Consider a glutamine in a loop, right beside the helices of a helix-turn-helix transcriptional regulator from Hyphomicrobiales. Its amide can both give and accept hydrogen bonds, and our starting binder, a 121-residue nanobody, gathers several residues around it. Everything that follows, structures and outcomes alike, comes from computer predictions evaluated at the interface, with nothing measured.

Here is the target: MYSHPQQGVPADEVLRLRQAAGAYIRKYREALGLSQRALAKEIGIEHYTFVSQIESGRGRVPPAQMVDWARALQIPQRTFAIQMMRFYDPLTFNMIFTEESAQLFADDRDQGDRSKVSDLEARLAKLESLVANR

And here is the starting nanobody: QVQLVESGGGLVQAGGSLRLSCAASGFLVSNAVMRWYRQAPGKEREWVAAIGRIDGKTYYADSVKGRFTISRDNAKNTVYLQMNSLKPEDTAVYYCNVAIFPLADYMDEYWGQGTQVTVSA

A model of the two together, with the target as the first chain:
Amino acid sequence: MYSHPQQGVPADEVLRLRQAAGAYIRKYREALGLSQRALAKEIGIEHYTFVSQIESGRGRVPPAQMVDWARALQIPQRTFAIQMMRFYDPLTFNMIFTEESAQLFADDRDQGDRSKVSDLEARLAKLESLVANR
Amino acid sequence: QVQLVESGGGLVQAGGSLRLSCAASGFLVSNAVMRWYRQAPGKEREWVAAIGRIDGKTYYADSVKGRFTISRDNAKNTVYLQMNSLKPEDTAVYYCNVAIFPLADYMDEYWGQGTQVTVSA
């Protein structure tokens, strides 16, 4: 049995993507002021060294834990899942999302509440930010 | 367009209290991780507190735990930092910050202009 959502990706690219996933997670953990031990406790992981392994790119977030990781990191569940797919399964991600469609999904989904006038203003500001900052 | 405007800073004696406000436009504070940072003269900007989007959970630096409280008012789209038992070491420019979570490798961070807090002995 092989674990191969990364099959068809060069080994150095797999490592780079695992390290990028780890950096993404570390960035959001640090944005909350959480230590790796505190994050492990929030997720319900007994051994915090698992967090360290994932952040360094030596492991990956198990699919069964994705919801708990997203919750503990305060990241929208759908956003987290898509980002983890981009890092862990880039071939599938590229079949589902182009860079343009990925940006549109992020804008639409990150609003959460699209029925309010302020929600519409937030969406406009997000689109303007993407144009201005890229 | 995302904008953050801090207010409520000022001069206060040690042991006093102050409440900072961060009025946000261009996004809903309920959909973002909102943070406070501070920067004392000649020092690096340091993280102070955060409020999460899910359940409104709050997070604090050890130096302010038990003295500072972050909160939000979704109807006013505003985040607050209640600062009690202020010490001269709390003297700094306080910045409101938001981290918005796009799908690309690119995280948008936006900063306010800052509000000065001065705590006299």

We number each chain sequentially, without an antibody scheme. Our glutamine is the target's Q74, and it hydrogen bonds with the backbones of the binder's R53 and I54 and with Y59, all in CDR2. Nearby, the target's L32 is surrounded by the binder's V33, W47, A50 and Y59. CDR3 supplies F101, L103 and M107 for packing, while salt bridges join the binder's K57 and D105 to the target's E42 and R86, respectively. Each mutant is built on, and compared with, the best design so far, which we call the template.

We begin with G52T+D105E, and predicted affinity falls sharply. In the template, G52 of CDR2 only grazes the target's Q74, and D105 of CDR3 pairs with the target's R86. Glutamate keeps the charge but reaches farther, while threonine adds a branched side chain where there was none. The mutant has no reliable pose, so we cannot tell which change matters.

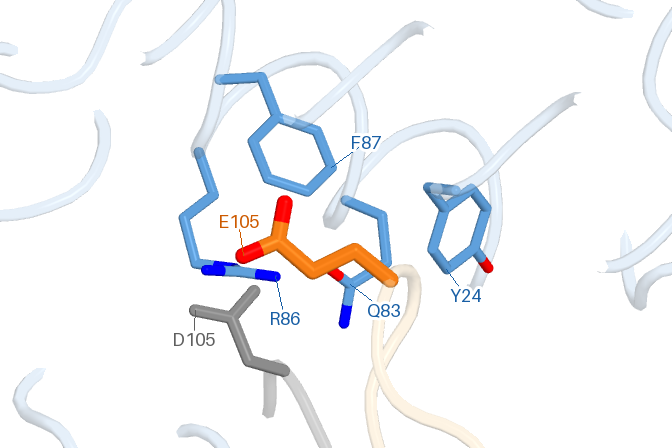
D105E on the template's pose near the target's Q83 and R86, with the old side chain gray, the new one orange and target residues blue. Here and below, any dashes link polar atoms that lie close in one sampled model; the text goes by what most predictions agree on, which may be fewer bonds.

G52Q+F101Q also comes out far behind in the prediction. The template's F101 rests against the target's Y28, I75 and P76, a largely nonpolar surface that plausibly suits a ring better than an amide. But the glycine is gone too, and the model offers no dependable placement to examine.

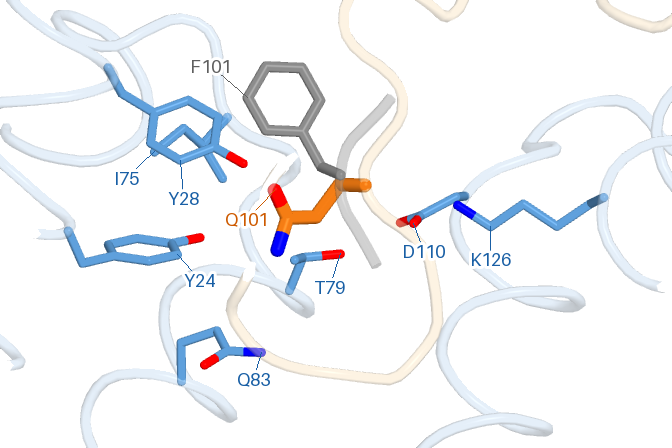
F101Q on the template's pose, with the target's Y28, I75 and T79.

G52P+Y106H is expected to be a weaker binder, and its pose is uncertain. Y106, in CDR3, has no consistent contact to lose. Proline restricts the backbone where glycine left it free, which might disturb CDR2, although the histidine may also play a part.

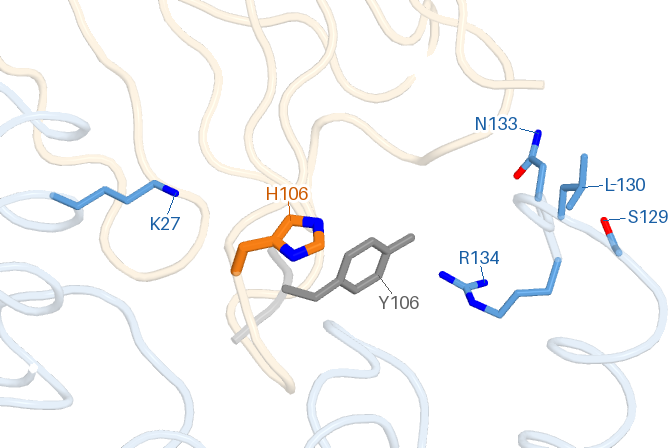
Y106H with the target's K27, L130 and R134.

Next is Y59R, which is expected to reduce affinity greatly. The binder's tyrosine lies against the target's L32 and L34 and hydrogen bonds to Q74; with arginine, the model finds no convincing pose. This is a single mutation, and we can infer that a flexible, charged chain is a poor substitute for a ring beside two leucines.

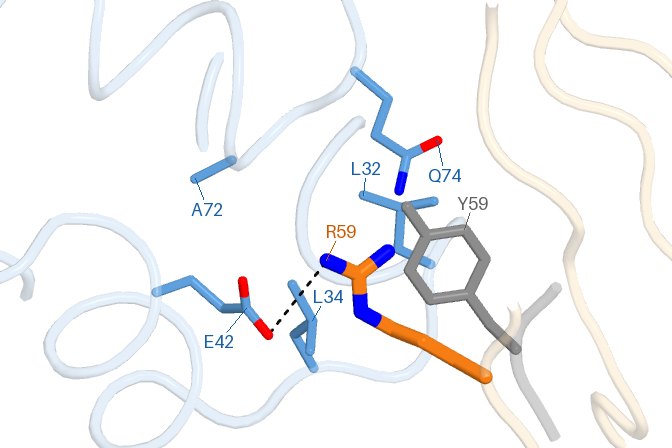
Y59R with the target's L32, L34 and Q74.

With V33M+Y59M, the nanobody is much less likely to bind, by the model. Both V33, in CDR1, and Y59 press on the target's L32 in the template. Two methionines preserve the nonpolar character, yet no clear pose emerges, suggesting that shape matters here as well.

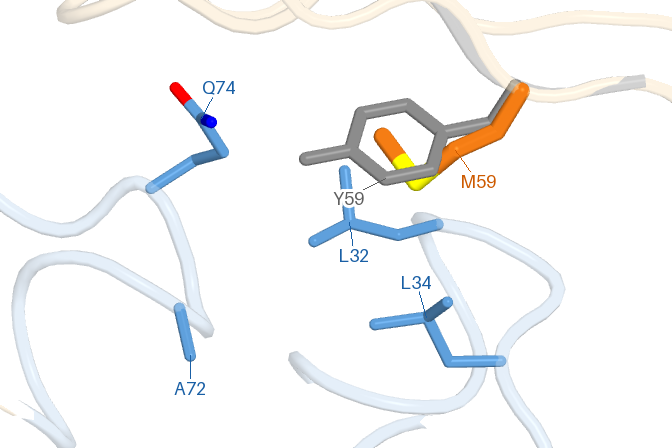
Y59M on the template's pose, beside the target's L32, L34 and Q74.

Now L103F, and predicted affinity rises sharply. The binder's leucine touches the target's T79, I82, A102, F105 and A106, with a backbone hydrogen bond to Q83. The phenylalanine instead rests on the target's Q103, and the pose shifts. The binder's I54 gains packing against the target's I75 and P76, and its D55 gains a backbone hydrogen bond to Q74. Meanwhile, the binder's Y59 loses its bond to Q74, and its M107 leaves the target's K27 and Y28.

The ring's own contacts hardly explain the gain; perhaps the larger side chain favors a seating that suits CDR2. L103F becomes the template.

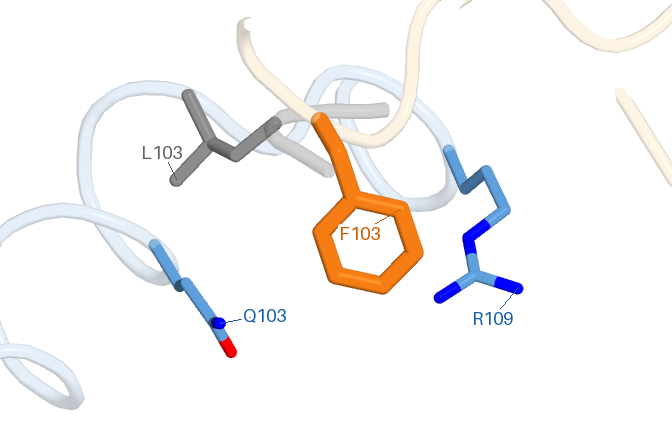
L103F with the target's Q103 and R109, the old binder laid onto the new pose.

G52N+A104Q comes out far behind this new template in the prediction. G52 just brushes the target's L32 and Q74, and the binder's A104 just brushes Q83 and R86. Larger polar side chains could crowd either spot, but without a trustworthy pose that remains a guess.

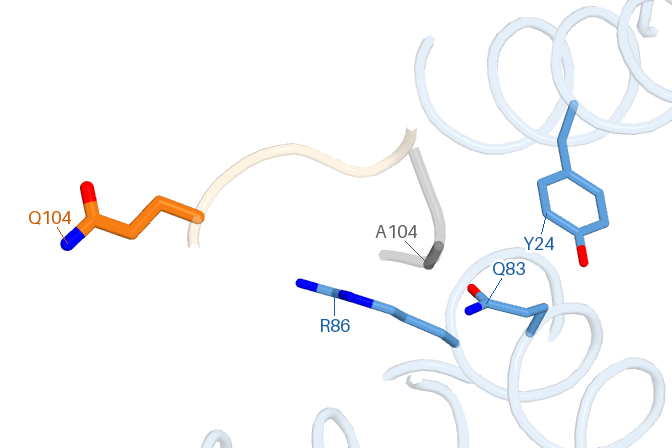
A104Q on the template's pose, with the target's Y24, Q83 and R86.

For Y59L+A104I, the model expects a much weaker binder and cannot settle on a placement. Leucine replaces the ring that covers the target's L32 and L34, while isoleucine adds nonpolar bulk beside its polar Q83 and R86. Either could be costly.

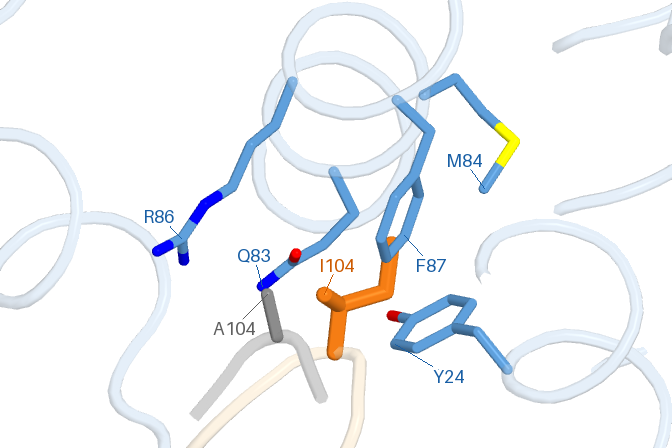
A104I on the template's pose, near the target's Q83, R86 and F87.

D55S+P102E is expected to reduce affinity severely, again with no reliable pose. The binder's D55 hydrogen bonds to the target's Q74 through both backbone and side chain, and serine may be too short to do the same. P102 has no lasting contact, but it may hold CDR3 in shape.

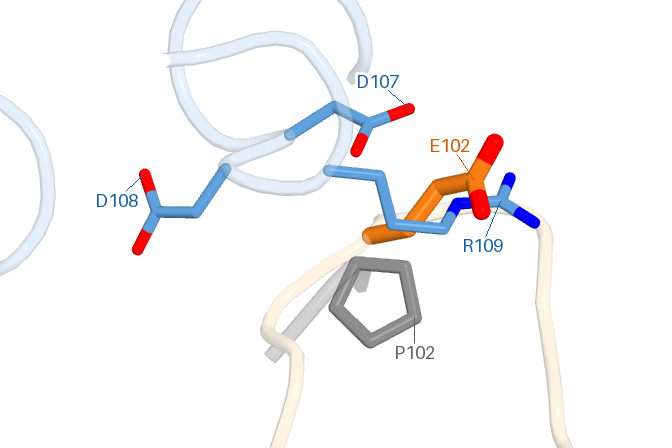
P102E on the template's pose, near the target's D107, D108 and R109.

Then we have Y59L alone, and predicted affinity falls steeply. The template's packing on the target's L32 and L34 gives way to an uncertain pose, so this mutation needs no help from A104I to do damage. Since Y59 has already lost its hydrogen bond in this template, the likelier explanation is that leucine cannot reproduce the ring's fit.

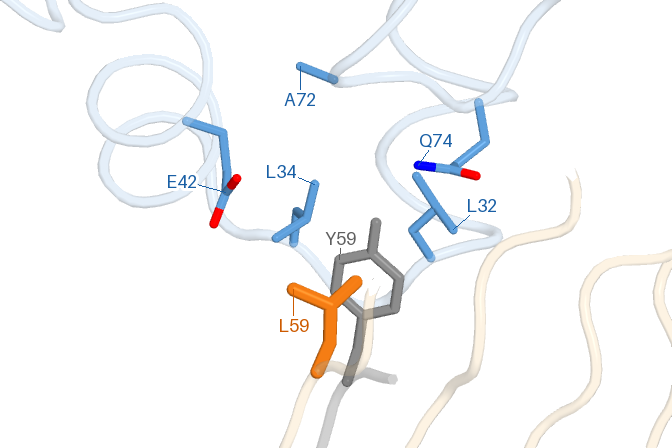
Y59L with the target's L32, L34 and Q74.

G52L+P102K is far less likely to bind, by the model, which gives it no convincing position. G52 makes only glancing contact with the target's L32 and Q74, and P102 has no regular partner. Every replacement of G52 so far has lost ground, hinting at a need for space or flexibility, though each comes with a second mutation.

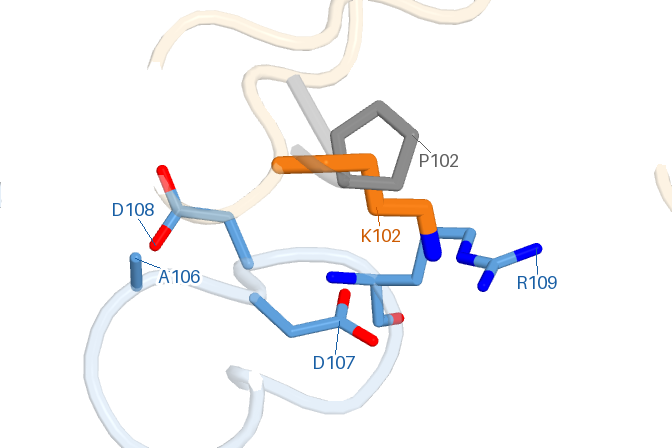
P102K on the template's pose, near the target's D107, D108 and R109.

I54M+F101L comes out behind in the prediction. The binder's I54 packs against the target's Q74, I75 and P76 and bonds to Q74 through its backbone; methionine keeps none of this consistently. At binder position 101, leucine retains the target's Y28 but loses A31. The pose shifts, restoring the binder's Y59 hydrogen bond and M107 packing, but breaking backbone bonds from its D55 and D105 to the target's Q74 and K27. Apparently the recovered contacts do not make up for those lost.

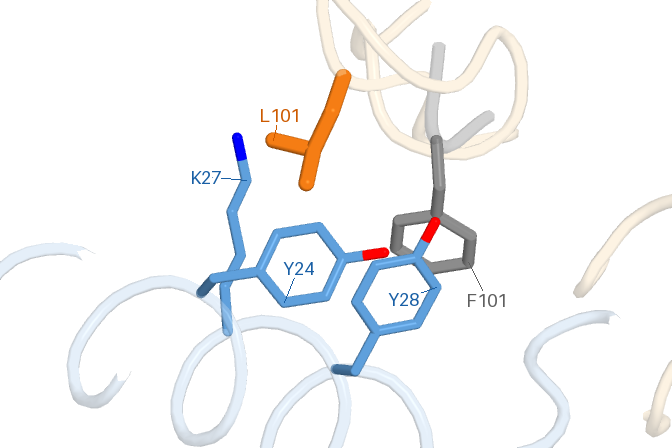
F101L with the target's Y24, K27 and Y28, the old binder laid onto the new pose.

N31S+Y59W is expected to be a much weaker binder. In CDR1, serine gives up the asparagine's contact with the target's Q111. Tryptophan still covers the target's L32 and L34 and also reaches Q74, but the pose moves, and the binder's D55 and D105 lose those same backbone bonds. The bigger ring may displace its neighbors, though we cannot separate its effect from the serine's.

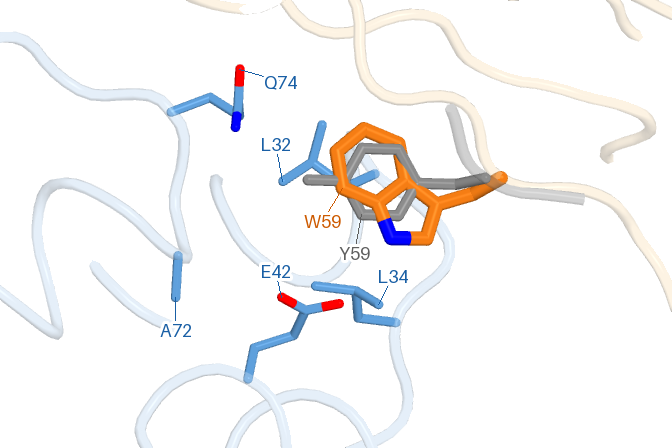
Y59W with the target's L32, L34 and Q74.

With Y59I+F103L, predicted affinity drops a long way, and the pose is unresolved. Two binder rings disappear together, one from the target's L32 and L34, the other from its Q103. The single mutants we have seen at these positions suggest that both changes contribute.

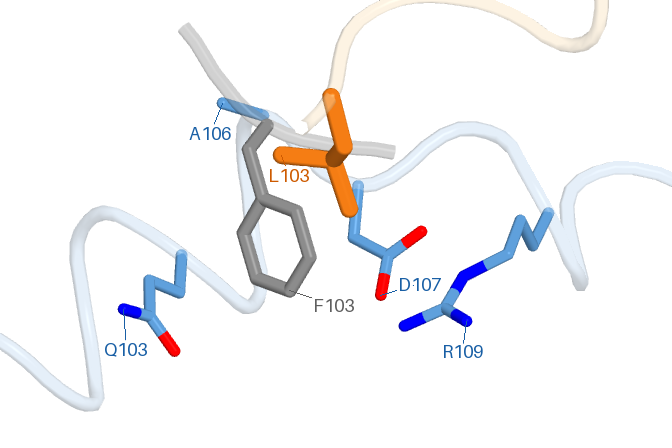
F103L on the template's pose, with the target's Q103, A106 and R109.

R35I+A50L is expected to reduce affinity by a wide margin. The binder's R35, in CDR1, leans on the target's A31, and its A50, in CDR2, on L32. Leucine may overfill a space that suits a methyl group, and isoleucine lacks arginine's reach, but there is no dependable pose to check either idea.

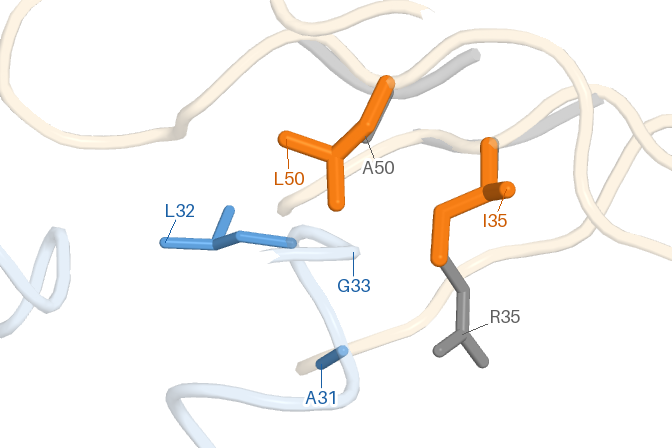
R35I+A50L on the template's pose, with the target's A31, L32 and G33.

R53P+Y106T comes out ahead in the prediction. The binder's R53 packs on the target's Q74 and P76, bonds to Q74 through its backbone and forms a salt bridge with the target's D108. Proline keeps only the packing on Q74. Threonine, like the tyrosine before it, merely skims the target's K27. Elsewhere, the binder's R35 gains a hydrogen bond to the backbone of the target's A31, while D55 loses its backbone bond.

These contacts do not readily explain the improvement. Proline may steady CDR2, but neither mutation is tested alone. We carry both into the template.

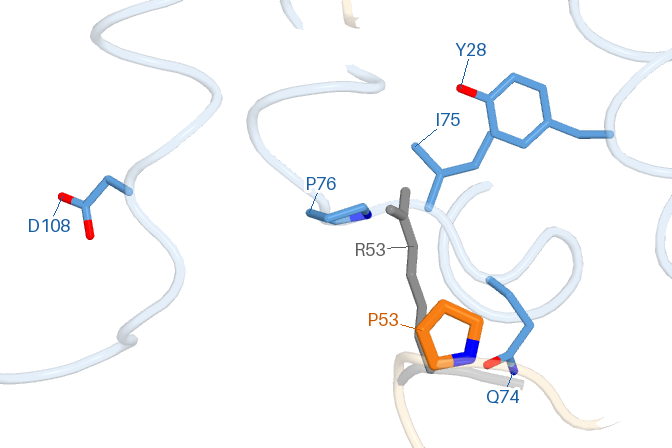
R53P with the target's Q74, P76 and D108.

V33I+T106Q is expected to enhance affinity. The binder's valine touches the target's L32, and isoleucine, one carbon larger and still branched, reaches A31 as well. Glutamine at binder position 106 makes no regular contact, where threonine skimmed the target's K27. The extra packing is a plausible cause, although the pair shares the credit, and both mutations stay.

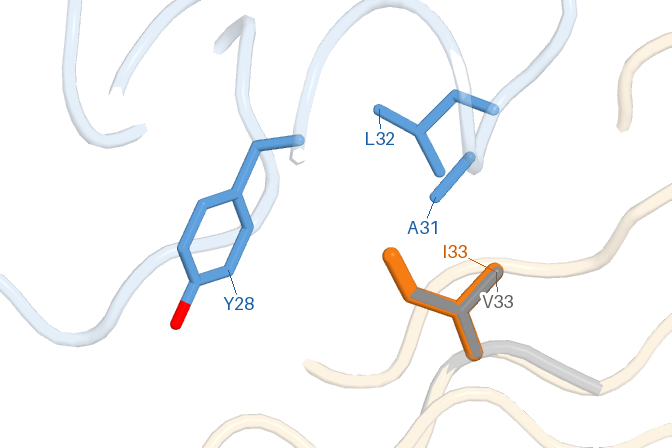
V33I with the target's Y28, A31 and L32, the old binder laid onto the new pose.

That gives us our best design, V33I+R53P+L103F+Y106Q relative to the start. It is expected to be a far stronger binder than the original, and the model is confident of its interface.

Here is its sequence: QVQLVESGGGLVQAGGSLRLSCAASGFLVSNAIMRWYRQAPGKEREWVAAIGPIDGKTYYADSVKGRFTISRDNAKNTVYLQMNSLKPEDTAVYYCNVAIFPFADQMDEYWGQGTQVTVSA

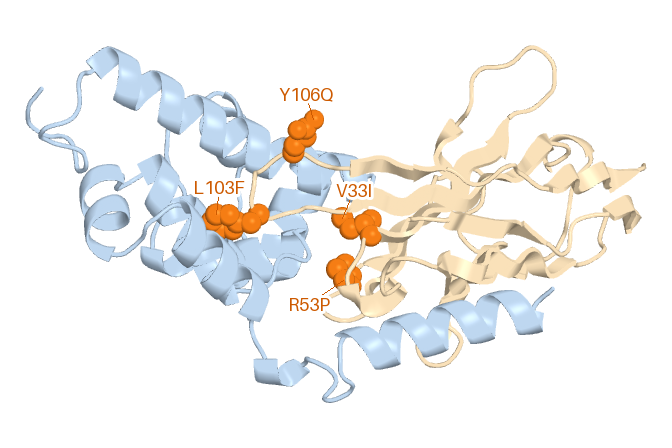
The final complex, with the target pale blue, the binder pale orange and the side chains that differ from the start as orange spheres.

So what does this target want? Around its A31, L32 and L34, the predictions favor closely fitted packing from the binder: isoleucine at 33, alanine at 50 and tyrosine at 59, with R35 bonding to the target's backbone and W47 resting on its G33. At the target's Q74 loop, they favor the binder's P53 and I54 for packing, with hydrogen bonds from the I54 backbone and from D55. The binder's K57 supplies a positive charge for the target's E42.

In CDR3, they favor two phenylalanines. F101 covers the target's K27, Y28 and A31. F103, the one gain we can assign to a single mutation, ends up against the target's I82, Q83, R86, A102, Q103 and A106, with a backbone bond to Q83. Binder position 106 makes little contact and accepts polar replacements.

Above all, the predictions argue against replacing the binder's Y59, whether with a charged, aliphatic or larger aromatic side chain, though the tryptophan is never tested alone. More tentatively, since the evidence comes from paired mutations, they favor keeping G52 and P102 and avoiding extra bulk at A50 and A104.